# Mutating a minibinder against a Burkholderiaceae lipoprotein domain

The binder covered a stretch of β-sheet on its target, an ABC-type transport auxiliary lipoprotein component domain-containing protein from Burkholderiaceae. That surface mixed hydrophobic side chains with several arginines and an aspartate. Every structure and binding outcome here was computed, and none was measured.

Target sequence: MRWGTLPCIGLAVLIGACASPATNFYTLDPDPSLSASTSAATNAPTNAPTSSRPIVAVIGPVTIPDVVDRPQIVTRVGDHGVAVNEFDRWAQPLNGDIGRVIAANLGTLLNSQQISVFDATRDPATVWHVRIDVMRFDSVPGRDVTVDVLWAVRPPGKGRVVTGRSVAHETVSGPGFAPLVAAHDRALASVSRDIAAAMQAPPA

Starting 70-residue minibinder: SDLELVITEDDLEELADTGKPMELTAYVDGEELTATVRALYVDDRFYRLLVEYDYDDDYDFEFVKVPRDQ

Predicted structure:
């Protein structure tokens, strides 16, 4: 009869099995249709010289509804409910990500590389200034999204501010969060088209 | 640049009811000025205002969101 030393090998394996499900992180992105649309609309070659000064713009602070102002992706459940999705999250603050995507969209739509996101510096009177208030950012997985945006653009100099409201409804092309986020990309592209149109309109 | 707007509940109701701009007192970086204020959108939670002003001979504007208690 022999009693060997008891190996405590099993305890280390149990510690490695933490009950932490994988968390998915999502970013908003510019909708690819914006690039295809602007390329088809111009009759100029891709490398055509700029015919005038490029549009220089600053996207100011973006405000969003408090209910969606969190890392977790918030979805609507029934008529009055929301789900705060613990394992499906925005990769960065939603208000900043909206601002980044709108700035990128405007860069594409206006053919400008000088569209920046607000970073708490003073804006010179020589640039366009864009303010954005997202009034609704509703997500219904597998169905649709609604984005309702109040916006204002100021031309350089002493031009009058132009305001507008854009409501975008986009269908969700499948289950899960990736098609939901893609629907938001299309909604933000629609809002960006309205803002770009206001920036290109003749002064009243 | 910090904007403070001097606005009353009666001013907010008038902006919402008339849709017309009002001239109101504001402070930008502690300096008193007159701002032109419009209600752009009003729902059950907020008055959403456009505030326009001249500061240091430059025109500027801001969104101001004022909570409703009703």
């Amino acid at each position: 009869m022999r009693w060997g030393t008891l190996p405590c090998i099993g305890l280390a394996v149990l510690i490695g099995a933490c009950a932490s499900p994988a968390t998915n992180f999502y970013t908003l992105d510019p909708d690819p249709s914006l690039s295809a649309s602007t390329s088809a609309a111009t009759n100029a070659p891709t490398n055509a010289p700029t015919s005038s000064r490029p549009i220089v713009a600053v996207i100011g602070p973006v405000t969003i509804p408090d209910v969606v102002d969190r890392p977790q992706i918030v979805t609507r459940v029934g008529d009055h409910g929301v789900a705060v999705n613990e394992f499906d999250r925005w990769a960065q603050p939603l208000n900043g990500d909206i601002g980044r995507v709108i700035a990128a969209n405007l860069g594409t739509l206006l053919n400008s590389q000088q569209i920046s996101v607000f970073d708490a510096t003073r804006d010179p009177a020589t640039v366009w200034h864009v303010r954005i208030d997202v009034m609704r950012f509703d997500s219904v997985p597998g169905r649709d999204v609604t984005v309702d945006v109040l916006w204002a653009v100021r031309p350089p100099g002493k031009g009058r501010v132009v305001t507008g409201r854009s409501v975008a409804h986009e269908t969700v092309s499948g289950p899960g969060f990736a098609p939901l986020v893609a629907a938001h990309d299309r909604a933000l592209a629609s809002v960006s088209r309205d803002i770009a149109a206001a920036m290109q309109a003749p002064p009243a | 640049s910090d904007l403070e707007l001097v606005i009353t509940e009666d001013d907010l109701e008038e902006l919402a009811d008339t849709g017309k701009p009002m001239e109101l007192t504001a402070y930008v970086d502690g300096e008193e000025l007159t701002a032109t204020v419009r209600a752009l959108y009003v729902d059950d939670r907020f008055y959403r205002l456009l505030v326009e002003y001249d500061y240091d001979d430059d025109y500027d504007f801001e969104f101001v969101k004022v909570p409703r208690d009703q």

At the start, binder strand 3 put L40 against target L150 and T163, and Y41 against target M135 and R165. On strand 4, R48 formed a salt bridge with target D133. Loop residue Y59 met target R154, while F61 and F63 on strand 5 lay across the area around target R131 and A152. All mutations below were in the binder, and each variant was built on and compared with the running best.

## R48V+E52W

Honestly, the R48V+E52W mutant looked like a big step backward in the prediction. Valine still touched target L150 but lost arginine's contact with M135 and its salt bridge to D133, which binder K65 took over. Further along strand 4, E52 had only grazed target V161, and tryptophan found no stable partner. Losing arginine's reach plausibly hurt, though either mutation could have contributed.

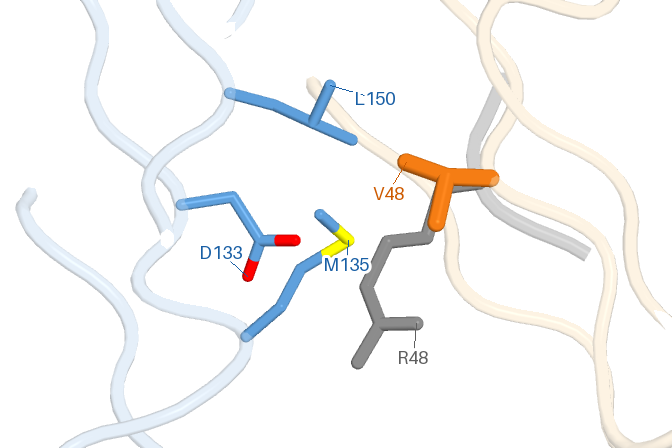
R48V beside target D133, M135 and L150, with the old side chain gray, the new one orange and target residues blue. The close-ups each come from a single predicted structure, whose polar contacts are dashed; the text goes by what most predictions agree on, which may be fewer bonds.

## Y41E+R48K

Following Y41E+R48K, the modelled complex showed impaired binding. Lysine kept the salt bridge to target D133 and the packing against M135 and L150. Glutamate retained tyrosine's partners, reached target L150 and paired with the charge of R165. These contacts did not explain the decline.

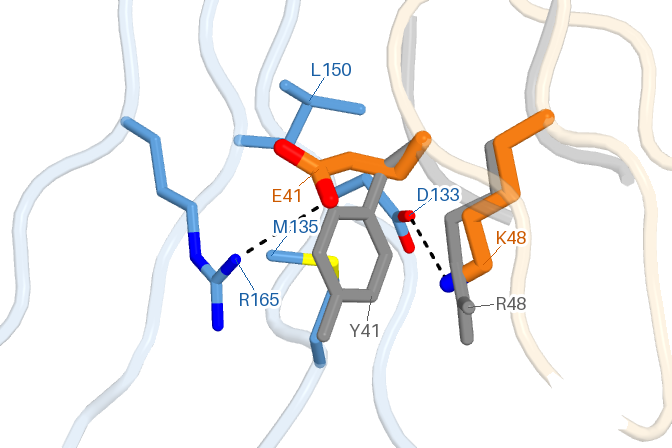
Y41E+R48K with target D133, M135, L150 and R165.

## L50A+E52V

With L50A+E52V, the binder was predicted to hold the target far less tightly. On strand 4, L50 had brushed target V161 and T163, and alanine kept only the faint T163 contact. Valine settled against target V161, and new polar contacts appeared elsewhere. Little was visibly lost at the interface, so the cost may have lain within the binder's own sheet.

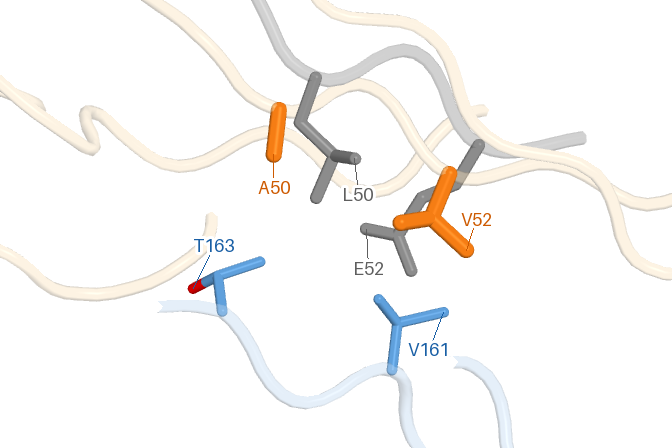
L50A+E52V next to target V161 and T163.

## Y41D+R48Y

Predicted binding with Y41D+R48Y worsened sharply. Aspartate made a salt bridge to target R165 but gave up the ring's packing against it and M135. Tyrosine at 48 covered target M135 and L150 but had no charge to offer D133. The new ion pair apparently could not repay those combined losses.

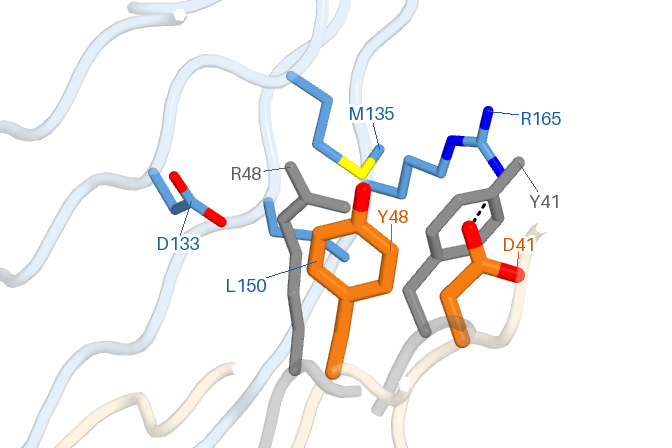
Y41D+R48Y among target D133, M135, L150 and R165.

## E52V+K65D

According to the prediction, E52V+K65D made the binder much worse at holding the target. Beforehand, E52 had only skimmed target V161, and K65 on strand 5 had no lasting contact. Afterward, the binder could not be placed reliably, leaving no contacts to interpret. Repulsion between the new aspartate and target D133 was one possibility, since K65 had reached that residue in an earlier variant.

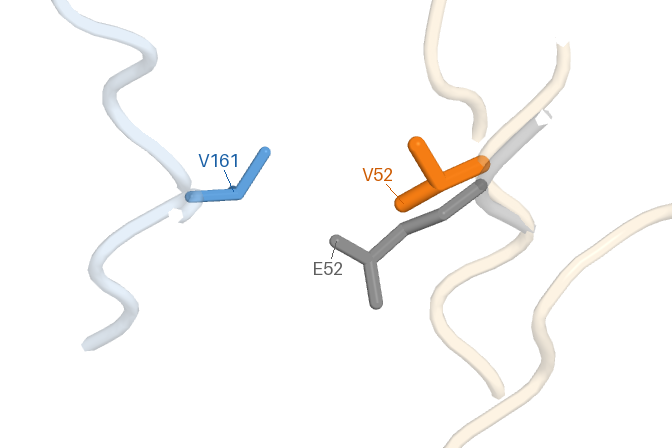
E52V and target V161.

## Y59D+F63I

The Y59D+F63I mutant honestly looked like an improvement in predicted binding. Aspartate kept the backbone hydrogen bond to target R154, and traded tyrosine's packing against R154 and V161 for contact with K158, a suitable neighbour for an acid. Isoleucine held on to target R131, D133, W151 and A152 while letting go of I132 and L150. Binder L50 also closed onto target V161.

A β-branched residue suits a strand and may have seated the sheet better, but neither mutation was tested alone. Both were carried forward in the new running best.

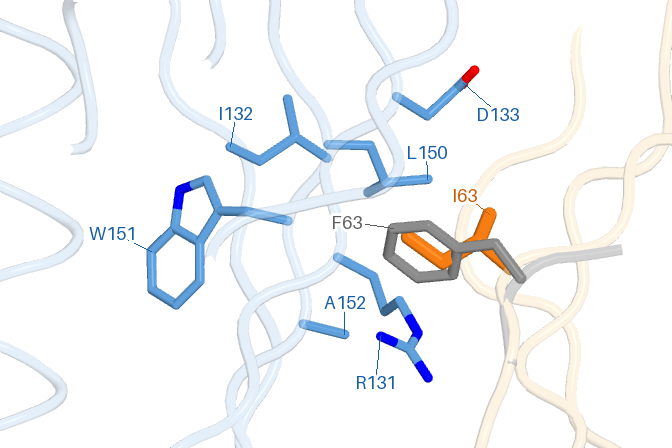
F63I against target R131, I132, D133, L150, W151 and A152.

## Y41N+I63Y

Following Y41N+I63Y, the complex showed badly impaired binding in the model. Y41 had covered target M135, L150 and R165, whereas asparagine reached only M135. Tyrosine at 63 gained target L150 but lost D133 and W151. Thinner coverage at one position and a bulkier, more polar group at the other may both have mattered.

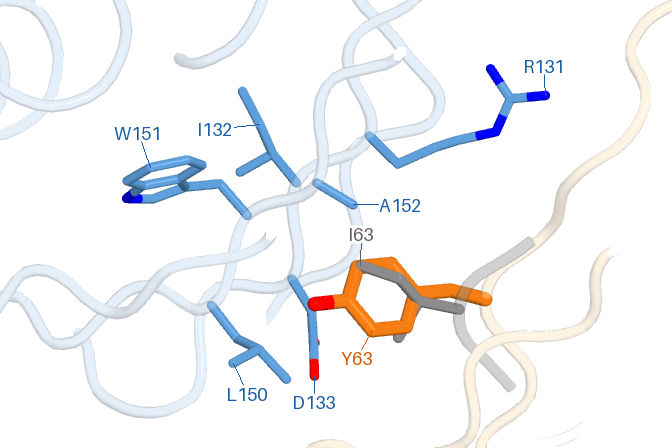
I63Y with target R131, I132, D133, L150, W151 and A152.

## L40Y+D60E

With L40Y+D60E, the modelled binder appeared to bind much less tightly. Tyrosine touched target L150 and T163, just as leucine had. In the binder loop, glutamate lost D60's salt bridge to target R131 and only grazed P124 and R154. Binder F61 also came off target A152, and I63 off D133 and W151, suggesting that the larger side chains disturbed how strand 5 sat.

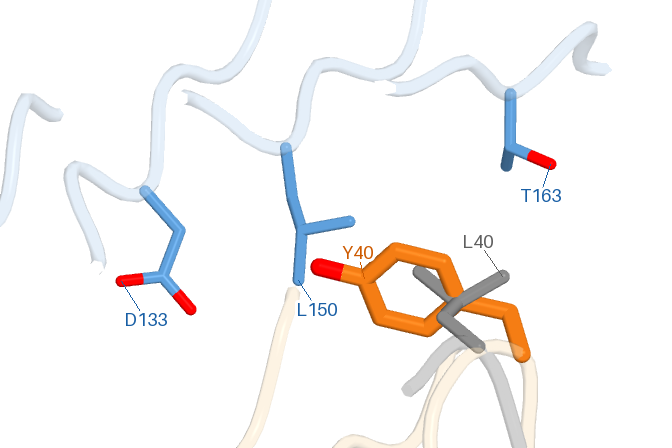
L40Y near target D133, L150 and T163.

## R48W+F61Q

Computed binding with R48W+F61Q worsened greatly, and no trustworthy bound arrangement emerged. F61 had spanned target H129, R131, A152, R154 and V161, a patch where small hydrophobic groups and arginine stems suit an aromatic ring. Polar glutamine was probably a poor substitute, and tryptophan could not replace R48's charge opposite target D133.

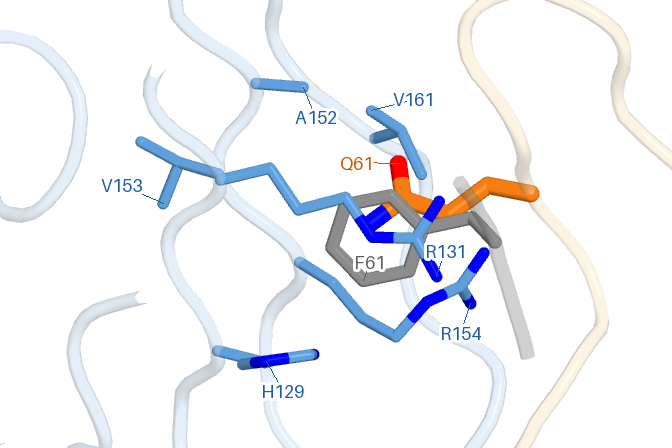
F61Q with target H129, R131, A152, V153, R154 and V161.

## E31Q+E62R

According to the prediction, E31Q+E62R made the binder better at holding the target. Neither position 31 on strand 3 nor 62 on strand 5 had a persistent target contact before or after. The differences showed up in the binder's acidic loop: D54 paired with target K158, while D57 met target P124 and took over D59's backbone hydrogen bond to target R154. Binder D60 lost its bridge to target R131.

Reducing the binder's negative charge may have let that loop settle differently, but no direct contact established the cause. This variant became the running best, keeping Y59D+F63I.

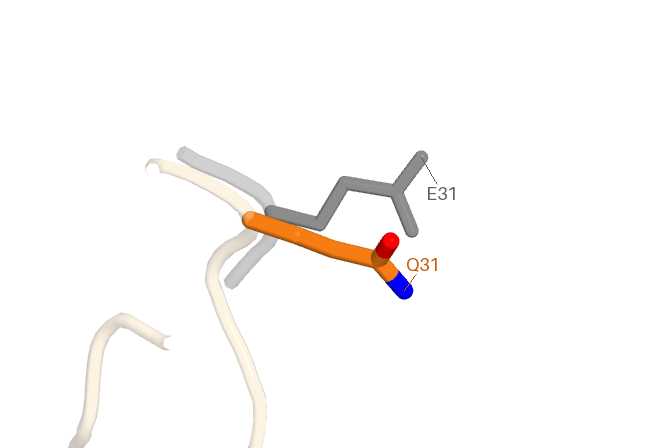
E31Q, with no target residue close enough to draw.

## F61Q+I63S

Honestly, the F61Q+I63S mutant looked like a major setback for predicted binding. The original side chains had together covered the area around target R131 and A152. With both made polar, the binder found no dependable placement, consistent with strand 5 needing a hydrophobic face.

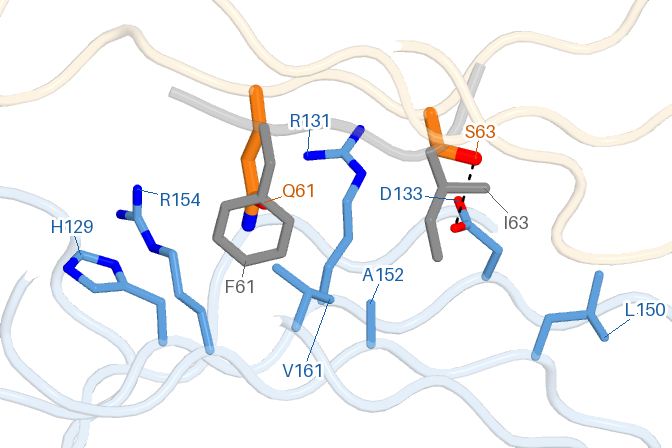
F61Q+I63S with target H129, R131, D133, L150, A152, R154 and V161.

## R48A+F61Q

Following R48A+F61Q, the computed complex showed severely impaired binding. Alanine lost target D133 and M135 and scarcely reached L150. Glutamine kept the backbone hydrogen bond and packing with target R131, but lost the ring's other partners. New salt bridges from binder E52 to target R154 and from binder K65 to target D133 evidently did not compensate.

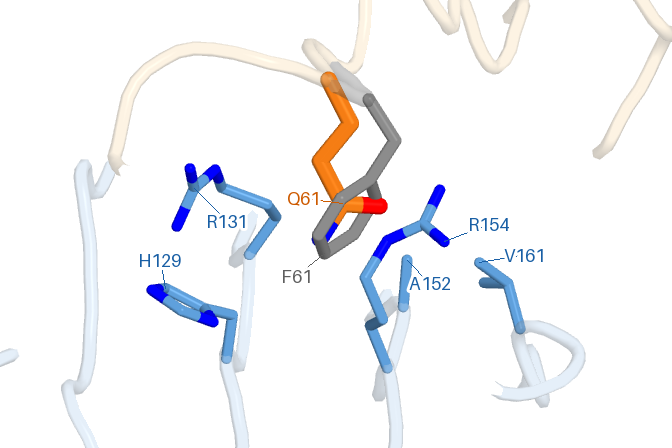
F61Q beside target H129, R131, A152, R154 and V161.

## R48Y+F61I

With R48Y+F61I, the binder was predicted to bind less tightly. Tyrosine lay against target D133, M135 and L150 without the salt bridge. Isoleucine retained target R131 and R154 but missed H129, A152 and V161. The drop was milder than with R48A+F61Q, perhaps because more packing survived at both positions.

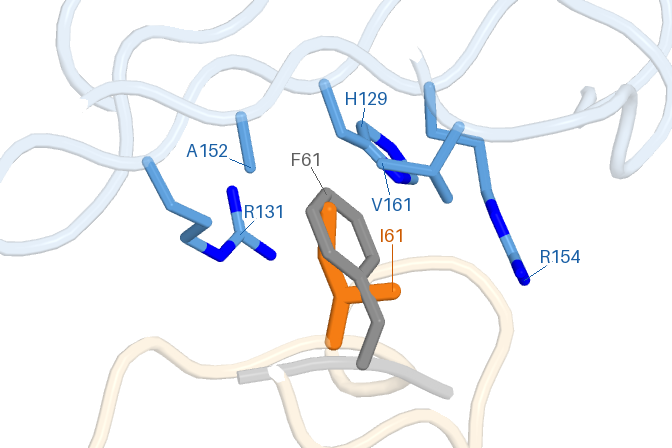
F61I facing target H129, R131, A152, R154 and V161.

## L40F+D60Y

Modelled binding with L40F+D60Y worsened a great deal. Phenylalanine added target W151 to leucine's partners, while tyrosine swapped D60's salt bridge with target R154 for a hydrogen bond to H129 and broader packing. Meanwhile, binder I63 shifted from target L150 and W151 toward I132, and binder D57 lost its backbone bond to target R154. The added rings may have displaced more useful contacts.

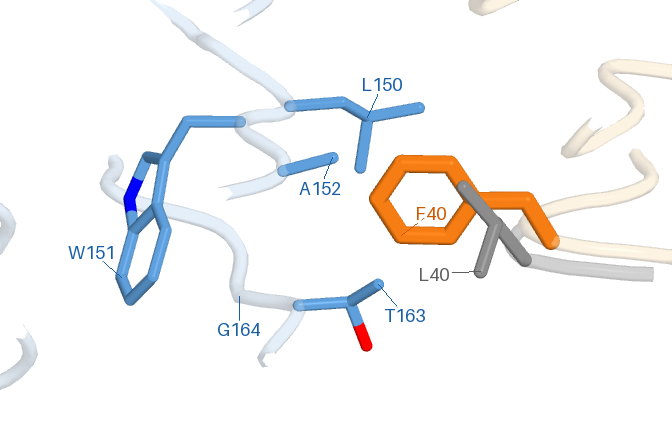
L40F among target L150, W151, A152, T163 and G164.

## L50F+D58E

According to the prediction, L50F+D58E left the binder far worse at holding the target. Phenylalanine extended beyond leucine's contact with target V161 to A152 and T163. In the loop, D58 had sat near the like-charged target D119 but made a backbone hydrogen bond to R131; glutamate instead rested against target P124. The lost bond or crowding at 50 may have outweighed the extra packing.

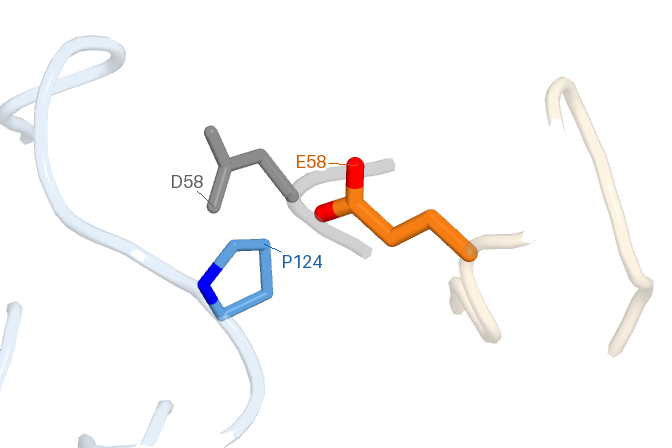
D58E near target P124, with the old binder laid onto the new pose.

## The overall best: E31Q+Y59D+E62R+F63I

This design was predicted to bind far better than the start, with a confidently modelled interface.

Final sequence: SDLELVITEDDLEELADTGKPMELTAYVDGQELTATVRALYVDDRFYRLLVEYDYDDDDDFRIVKVPRDQ

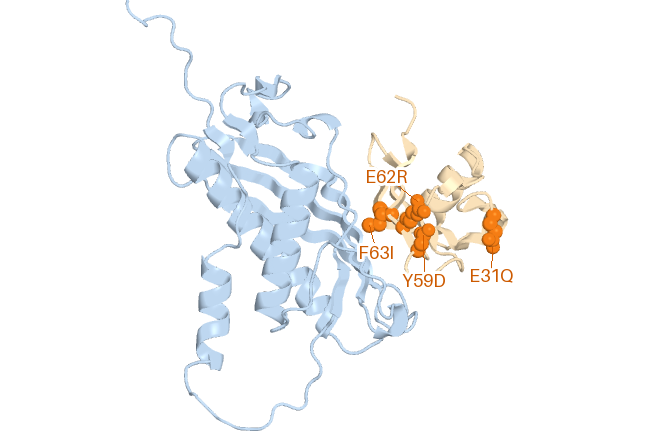
The whole final complex, with the target pale blue, the binder pale orange and the side chains changed by E31Q+Y59D+E62R+F63I as orange spheres.

## What this target wanted

The predictions favored a closely fitted hydrophobic face. On the binder, that meant phenylalanine at 61 between target R131 and R154, isoleucine at 63 over A152, and leucines at 40 and 50 against target L150 and V161, respectively. They also favored tyrosine at 41 across target M135 and R165, and arginine at 48, which combined packing with a salt bridge to target D133.

At the edge, the preferred binder offered loop aspartates at 54, 57, 58 and 60 to target R131, R154 and K158, and carried less negative charge at the noncontacting positions 31 and 62.

The changes to avoid appeared to be polar replacements at 61 and 63, short polar residues at 41, loss of arginine at 48, aromatics at 40 or 50, and larger residues at 58 or 60. Because mutations came in pairs, these single-position preferences remained inferences. Extra contacts alone were a poor guide, as several variants gained them while predicted binding fell.